Researcher: The target is the enamine deaminase RidA, with this sequence: MSVELLNPDGIFKPDSYFQVGVGTGSRVVFLSGQVAQDQDGNLVGKGDLAAQAEQVYLNVAAALKGAGATFSDVVKLTVYVTDWAPEKMEQLIAGAMRAAGKLGFDPRRAITLIGVASLSSPDLLIEVEAVAIVS

The starting minibinder is: SNADRVAKELMDALIIILFGFFSASDKGEDKAKSIKEAQEKANGFLKEVEKRAGEITPKQKQSLENLANELLSIAKDLEQ

In silico complex, binder last:
Amino acid sequence: MSVELLNPDGIFKPDSYFQVGVGTGSRVVFLSGQVAQDQDGNLVGKGDLAAQAEQVYLNVAAALKGAGATFSDVVKLTVYVTDWAPEKMEQLIAGAMRAAGKLGFDPRRAITLIGVASLSSPDLLIEVEAVAIVS
Amino acid sequence: SNADRVAKELMDALIIILFGFFSASDKGEDKAKSIKEAQEKANGFLKEVEKRAGEITPKQKQSLENLANELLSIAKDLEQ
């Protein structure tokens, strides 16, 4: 079952994401925020936002799979980037693009992007949490 | 500023190309067709960035070009 993605009348209609995600199903899936660590808990991509973003999206996909979901079931993404500035957009997109190339998904969802001072460890540059709905 | 507005407009257009490429479910289409379309769109985008270079900063231009070329590199690797 796919999430319905909308840009309703009365608010800005962006070209590259959606204002609203509508899921229908009996189970709601909440992910812990995913960070740039491998399955052994080791940091991936020290000092490299694109490498960290790639790993984070791979981790989001793996977490969804463990709950019987896929990226198409995601109604909302929230992206936290340390010390955000617009020039970091290139690196964020490159990492997402590399993960999408490996797994074949479209991350365009209802999305929030927020700059933060720090995450749970000083070497972490990005964290992504997701909410999905499954049947 | 106007340069920031134009750079954001171009980045949004590029994002559509990038995620359209990776998200395309082409059950009736093969992988080679999706790769070719992405290459055509990325090259067209690079020409548009060059055409509009005077409306954005050199750093913004380079950032857009880097990402479009990353897509082309990924597409080339997937052909192999």

Modeller: All structures and binding effects here are computed predictions, and none is measured.

Researcher: What happens with Leu18Glu+Lys59Phe? Leu18, on binder helix 1, rests against target Met97, while Lys59, on helix 3, only grazes target Glu87.

Modeller: The pair is expected to reduce affinity, so the starting design remains the parent sequence. The variant cannot be placed reliably on the target, leaving its contacts unknown. A charge beside the nonpolar Met97 may be costly, but either swap could be responsible.

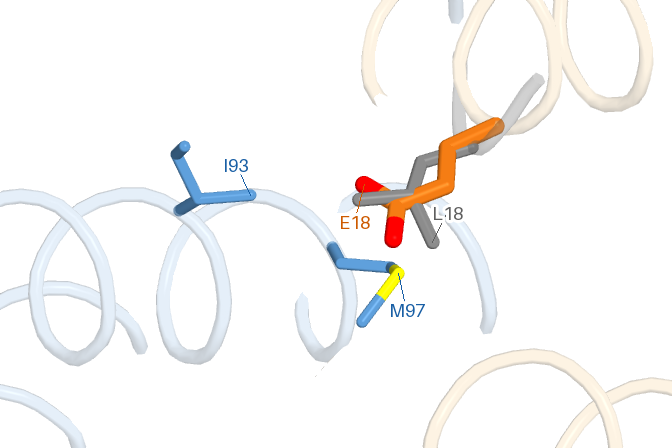
Leu18Glu is shown near target Ile93 and Met97, with the old side chain gray, the new one orange and target residues blue. Throughout, dashed lines are the polar contacts of just the one model drawn; the text counts only contacts that most of the models share.

Researcher: And Ile15Lys? The binder's Ile15, on helix 1, lies against target Ser16 and Ile93.

Modeller: Predicted affinity is about the same, and the swap is not kept. Lysine holds those contacts and also reaches target Met89. Its long hydrocarbon stem probably stands in for isoleucine.

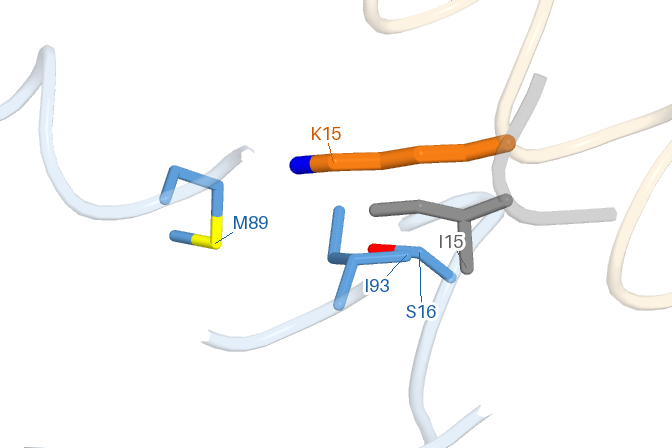
Ile15Lys is shown with target Ser16, Met89 and Ile93.

Researcher: What about Leu18Ile, at the leucine touching target Met97?

Modeller: That brings a large predicted gain and becomes the parent sequence. Ile18 still meets Met97, and the neighbouring binder Phe19 now contacts target Ile93 and Met97. Moving the side chain's branch closer to the backbone may let that ring settle against the target's helix.

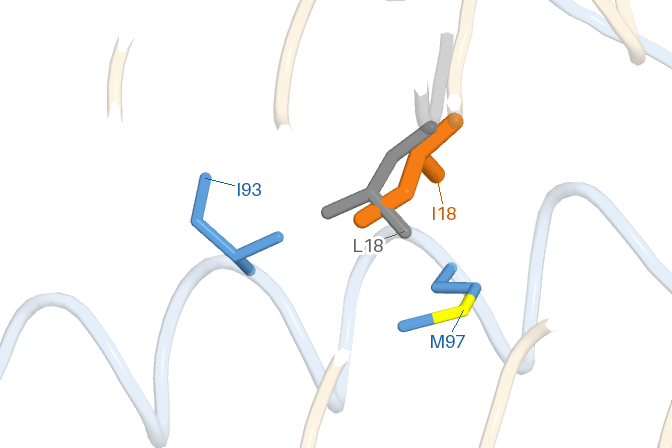
Leu18Ile is shown beside target Ile93 and Met97.

Researcher: How does Ile16Leu fare? Binder Ile16 leans on Asp15 in a target loop.

Modeller: It is expected to reduce affinity, so Ile16 stays. Leucine still touches Asp15, but the hydrogen bond from binder Asp12 to target Ser16 disappears. The altered branching may shift how helix 1 meets this loop.

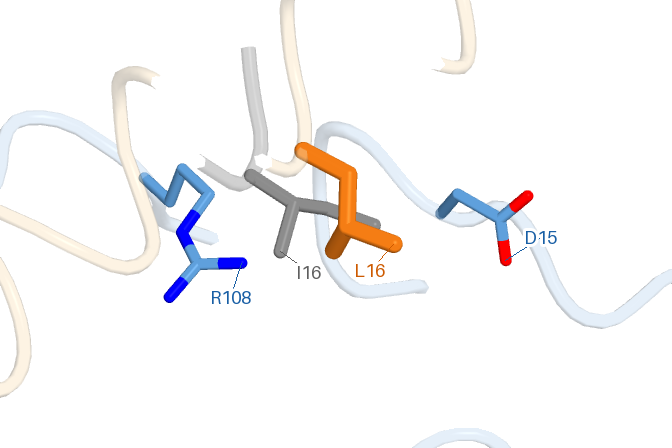
Ile16Leu is shown with target Asp15 and Arg108.

Researcher: Take Asp12Leu+Ile18Met. Binder Asp12 touches and hydrogen-bonds to target Ser16, and Ile18 sits against target Met97.

Modeller: The predicted loss is large, and neither swap is kept. Leu12, whose side chain cannot hydrogen-bond, lies against target Asp15 instead. Met18 spans target Ile93 and Met97, while binder Phe19 leaves target Ile93, Ala96 and Met97 for Ser16. Methionine may crowd the ring aside, though its effect cannot be separated from that of Leu12.

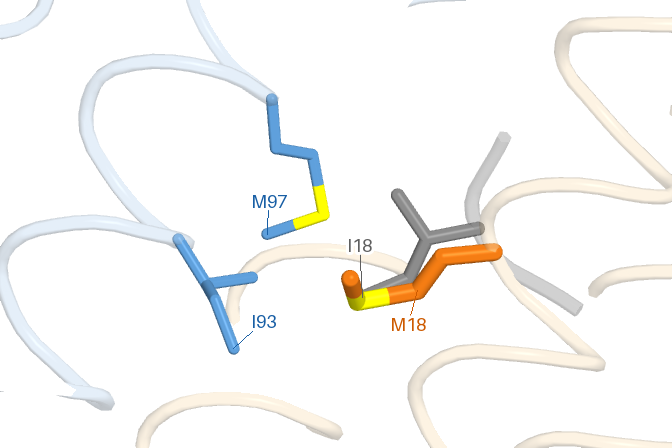
Ile18Met is shown near target Ile93 and Met97.

Researcher: What of Ile15Leu+Leu67Ser? Ile15 meets target Ser16 and Ile93, and Leu67, on binder helix 3, covers target Glu90, Ile93 and Ala94.

Modeller: This variant is expected to reduce affinity sharply, so the parent sequence stands. Leu15 keeps the same partners, but Ser67 only brushes target Glu90 and Met97. Among other shifts, binder Phe19 loses target Ile93 and Ala96, and binder Asp12 loses its hydrogen bond. Stripping nonpolar cover from the target's helix is a plausible cause, although neither swap appears alone.

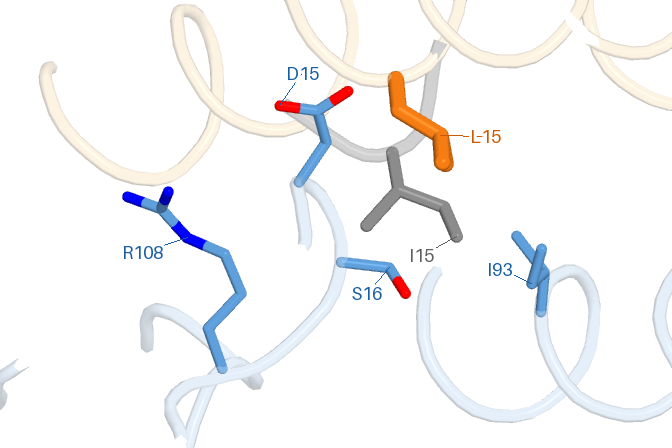
Ile15Leu is shown with target Asp15, Ser16, Ile93 and Arg108.

Researcher: And Ile15Tyr, replacing that same isoleucine against target Ser16 and Ile93?

Modeller: It is expected to enhance affinity and joins the parent sequence. Tyr15 retains those contacts and adds target Asp15. Binder Phe19 trades target Ala96 and Met97 for Ser16, while binder Phe22 and Asp26 reach target Pro107 and Phe105, respectively. Broader contact with the target's loops seems to outweigh the hydrogen bond that binder Asp12 loses here too.

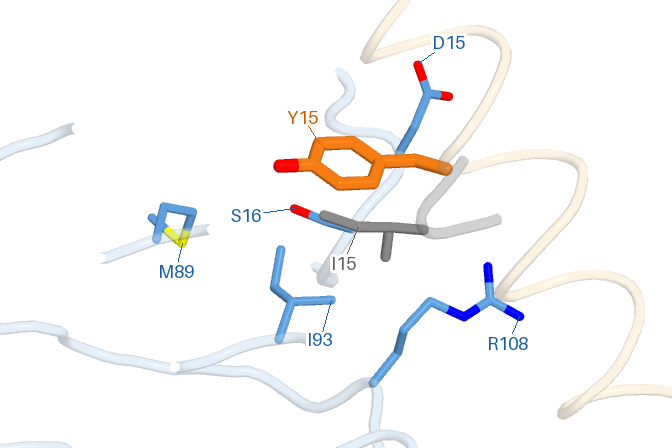
Ile15Tyr is shown among target Asp15, Ser16, Met89, Ile93 and Arg108.

Researcher: What does Ile16Val+Phe22Tyr do? Ile16 touches target Asp15, and Phe22, further along binder helix 1, touches target Met97, Ala100 and Pro107.

Modeller: The result is a predicted loss, and both are dropped. Val16 still meets Asp15. Tyr22 keeps the ring's contacts, adds target Asp106 and hydrogen-bonds to the backbone of Met97, while binder Ile74 reaches target Arg98. These contacts do not explain the loss. In general, though, a hydroxyl must shed water to enter an interface, and a new hydrogen bond need not repay that cost.

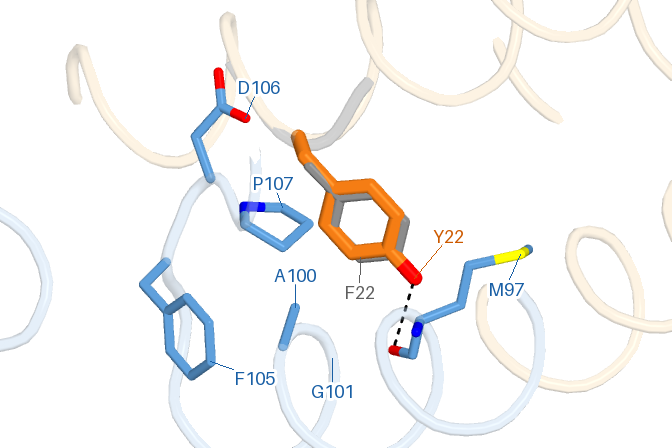
Phe22Tyr is shown with target Met97, Ala100, Asp106 and Pro107.

Researcher: How about Phe19Met? The binder's ring sits among target Ser16, Ile93, Pro107 and Arg108.

Modeller: A large predicted loss leaves Phe19 in place. Methionine holds Pro107 and Arg108 but misses Ser16 and Ile93. Binder Tyr15 also loses target Asp15, and binder Asp26 loses target Phe105, though some contacts form elsewhere. A flexible chain probably cannot bridge the target's helix and loops as a broad ring does.

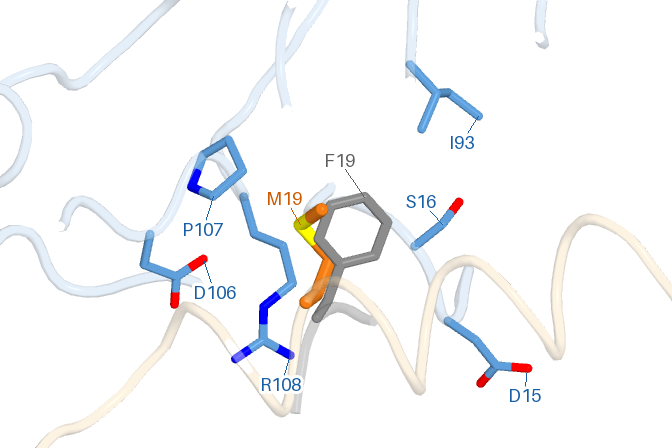
Phe19Met is shown among target Ser16, Ile93, Pro107 and Arg108.

Researcher: And Phe19Ala, starting from those same contacts?

Modeller: It too is expected to reduce affinity greatly and is set aside. Alanine touches only target Arg108. Binder Phe22 picks up target Gly101 and binder Leu71 picks up target Met97, but this apparently cannot make up for the space the ring vacates.

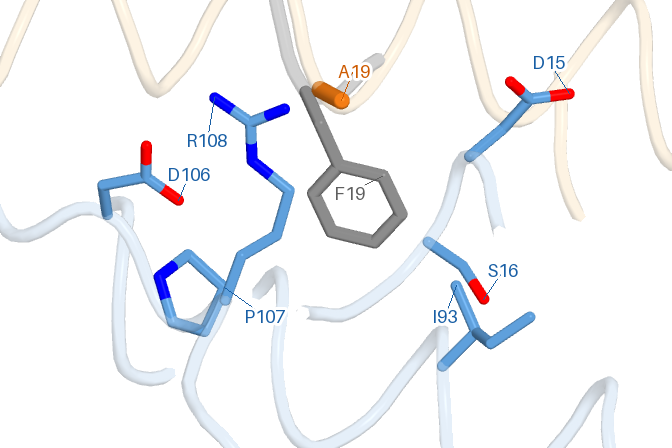
Phe19Ala is shown with target Ser16, Ile93, Pro107 and Arg108.

Researcher: What follows from Phe22Asn, where the binder's ring lies over target Met97, Ala100 and Pro107?

Modeller: The predicted loss is large, so the parent sequence keeps Phe22. Asparagine retains only Pro107, and binder Glu70 loses target Ala94, although binder Leu71 gains Met97. A short polar amide is likely a poor match for this nonpolar patch.

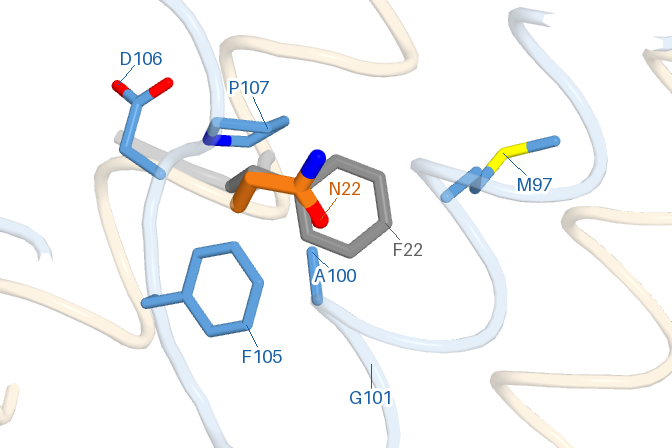
Phe22Asn is shown beside target Met97, Ala100 and Pro107.

Researcher: Consider Asp12Ser+Asp26Glu, both on helix 1. Binder Asp12 now sits near the like charge of target Asp15, and binder Asp26 touches target Phe105 and Asp106.

Modeller: Together they are expected to enhance affinity, and both enter the parent sequence. Ser12 hydrogen-bonds to Asp15. Glu26 keeps the old contacts, hydrogen-bonds to the backbone of Asp106 and forms a salt bridge with target Arg109. Serine plausibly relieves repulsion while the longer acid reaches new partners, but the credit cannot be divided between them.

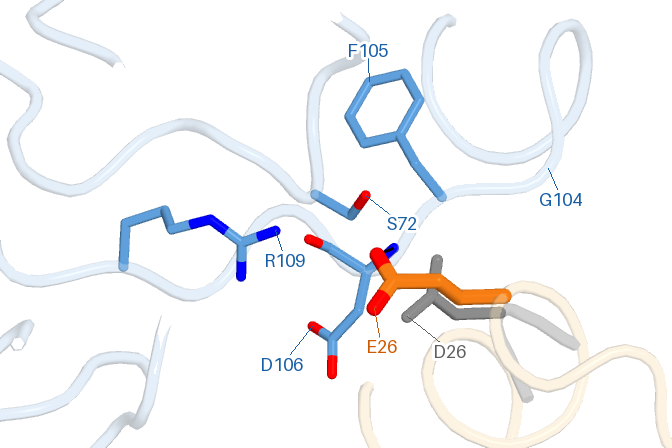
Asp26Glu is shown with target Phe105, Asp106 and Arg109.

Researcher: What about Ser25Glu? Ser25, on binder helix 1, makes only glancing contact with target Gly104.

Modeller: Predicted affinity is essentially unchanged, and Ser25 stays. Glutamate also just skims Gly104, so its charge seems to find no partner.

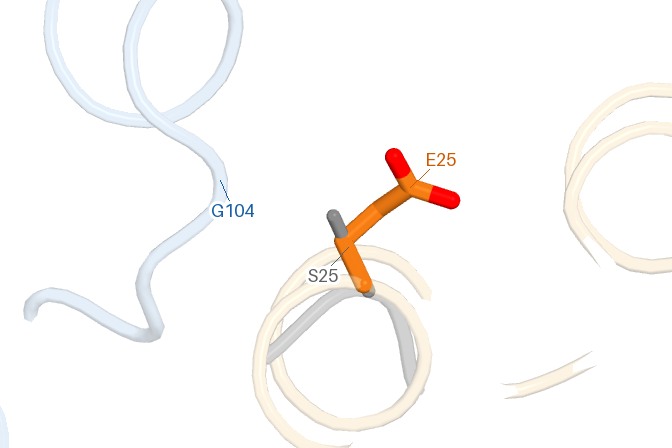
Ser25Glu is shown near target Gly104.

Researcher: And Leu67Phe, at the binder leucine covering target Glu90, Ile93 and Ala94?

Modeller: That is a predicted loss and is not carried forward. Phe67 keeps Glu90 and Ile93 but loses Ala94, while binder Phe22 adds target Asp106. The rigid ring may fit this stretch of the target's helix less snugly than leucine.

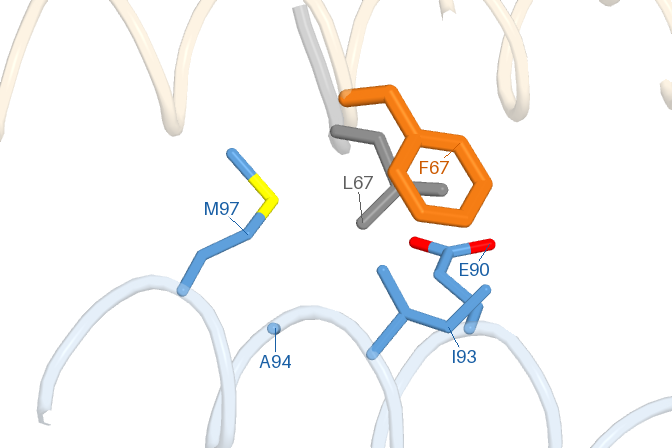
Leu67Phe is shown against target Glu90, Ile93, Ala94 and Met97.

Researcher: How does Tyr15Phe+Glu70Arg compare? Tyr15 touches target Asp15, Ser16 and Ile93. Glu70, on binder helix 3, lies along target Ala94, Met97 and Arg98, making a salt bridge with that arginine.

Modeller: The pair is expected to reduce affinity substantially, and the parent sequence is unchanged. Phe15 keeps the tyrosine's partners. Arg70 still touches Met97 and Arg98, but loses Ala94 and replaces the salt bridge with neighbouring positive charges. Repulsion is the likelier cause, though a role for the missing hydroxyl cannot be excluded.

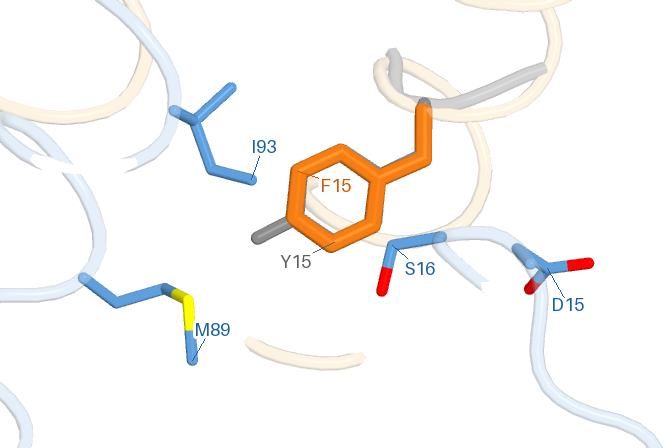
Tyr15Phe is shown with target Asp15, Ser16, Met89 and Ile93.

Researcher: What happens with Phe19His+Ser63Thr? Phe19 contacts target Ser16, Ile93, Pro107 and Arg108, and Ser63, on binder helix 3, hydrogen-bonds to target Glu90.

Modeller: There is a predicted loss, so neither is kept. His19 touches only Arg108. Thr63 preserves the hydrogen bond and also nestles against Glu90, while binder Phe22 and Glu26 add target Asp106 and Ser72, respectively. The smaller, more polar ring probably fills the site poorly, in line with the other Phe19 swaps, but the threonine's share is unknown.

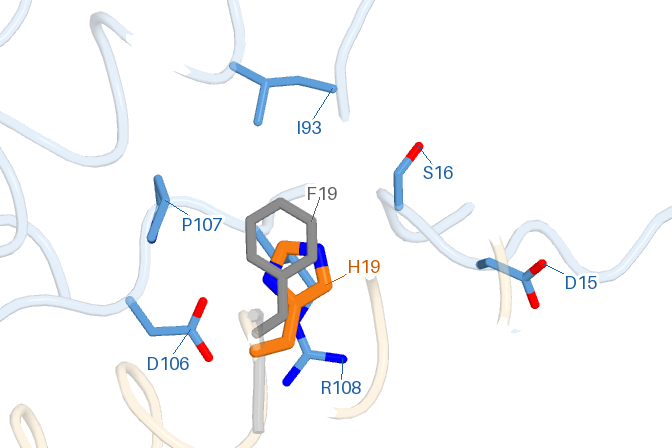
Phe19His is shown among target Ser16, Ile93, Pro107 and Arg108.

Researcher: Which variant ranks best overall?

Modeller: The one carrying Asp12Ser+Ile15Tyr+Leu18Ile+Asp26Glu. It shows a large predicted gain over the start, and its interface is modelled with confidence. Its sequence is: SNADRVAKELMSALYIIIFGFFSASEKGEDKAKSIKEAQEKANGFLKEVEKRAGEITPKQKQSLENLANELLSIAKDLEQ

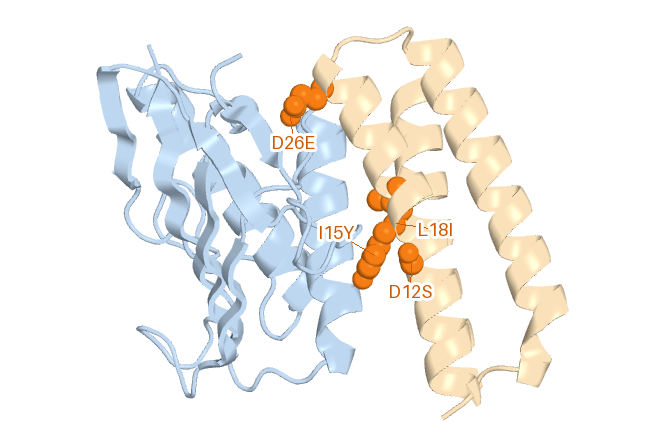
The whole complex is shown with the target pale blue, the binder pale orange and the side chains that differ from the start as orange spheres.

Researcher: So what does this target want from a binder?

Modeller: The predictions favor a closely fitted nonpolar core around target Ile93, Met97 and Pro107. On binder helix 1, that means isoleucine at 18, phenylalanine at 19 and 22, and tyrosine at 15 reaching the target's Asp15 loop. On helix 3, leucine suits 67, with Ile74 also resting on target Met97.

Around that core, they favor complementary polar groups. Binder Ser12 and Glu26, supported only as a pair, face target Asp15 and Arg109, respectively. Binder Glu70 pairs with target Arg98, and binder Ser63 and Asn66 hydrogen-bond to target Glu90, though no variant isolates their contributions.

They disfavor smaller or more polar replacements for the binder's rings at 19 and 22, leucine at 16 and phenylalanine at 67. Paired swaps also cast doubt on glutamate or methionine at 18, serine at 67 and a positive charge at 70. Shape deserves as much attention as chemistry, since even exchanging leucine and isoleucine can move predicted affinity in either direction.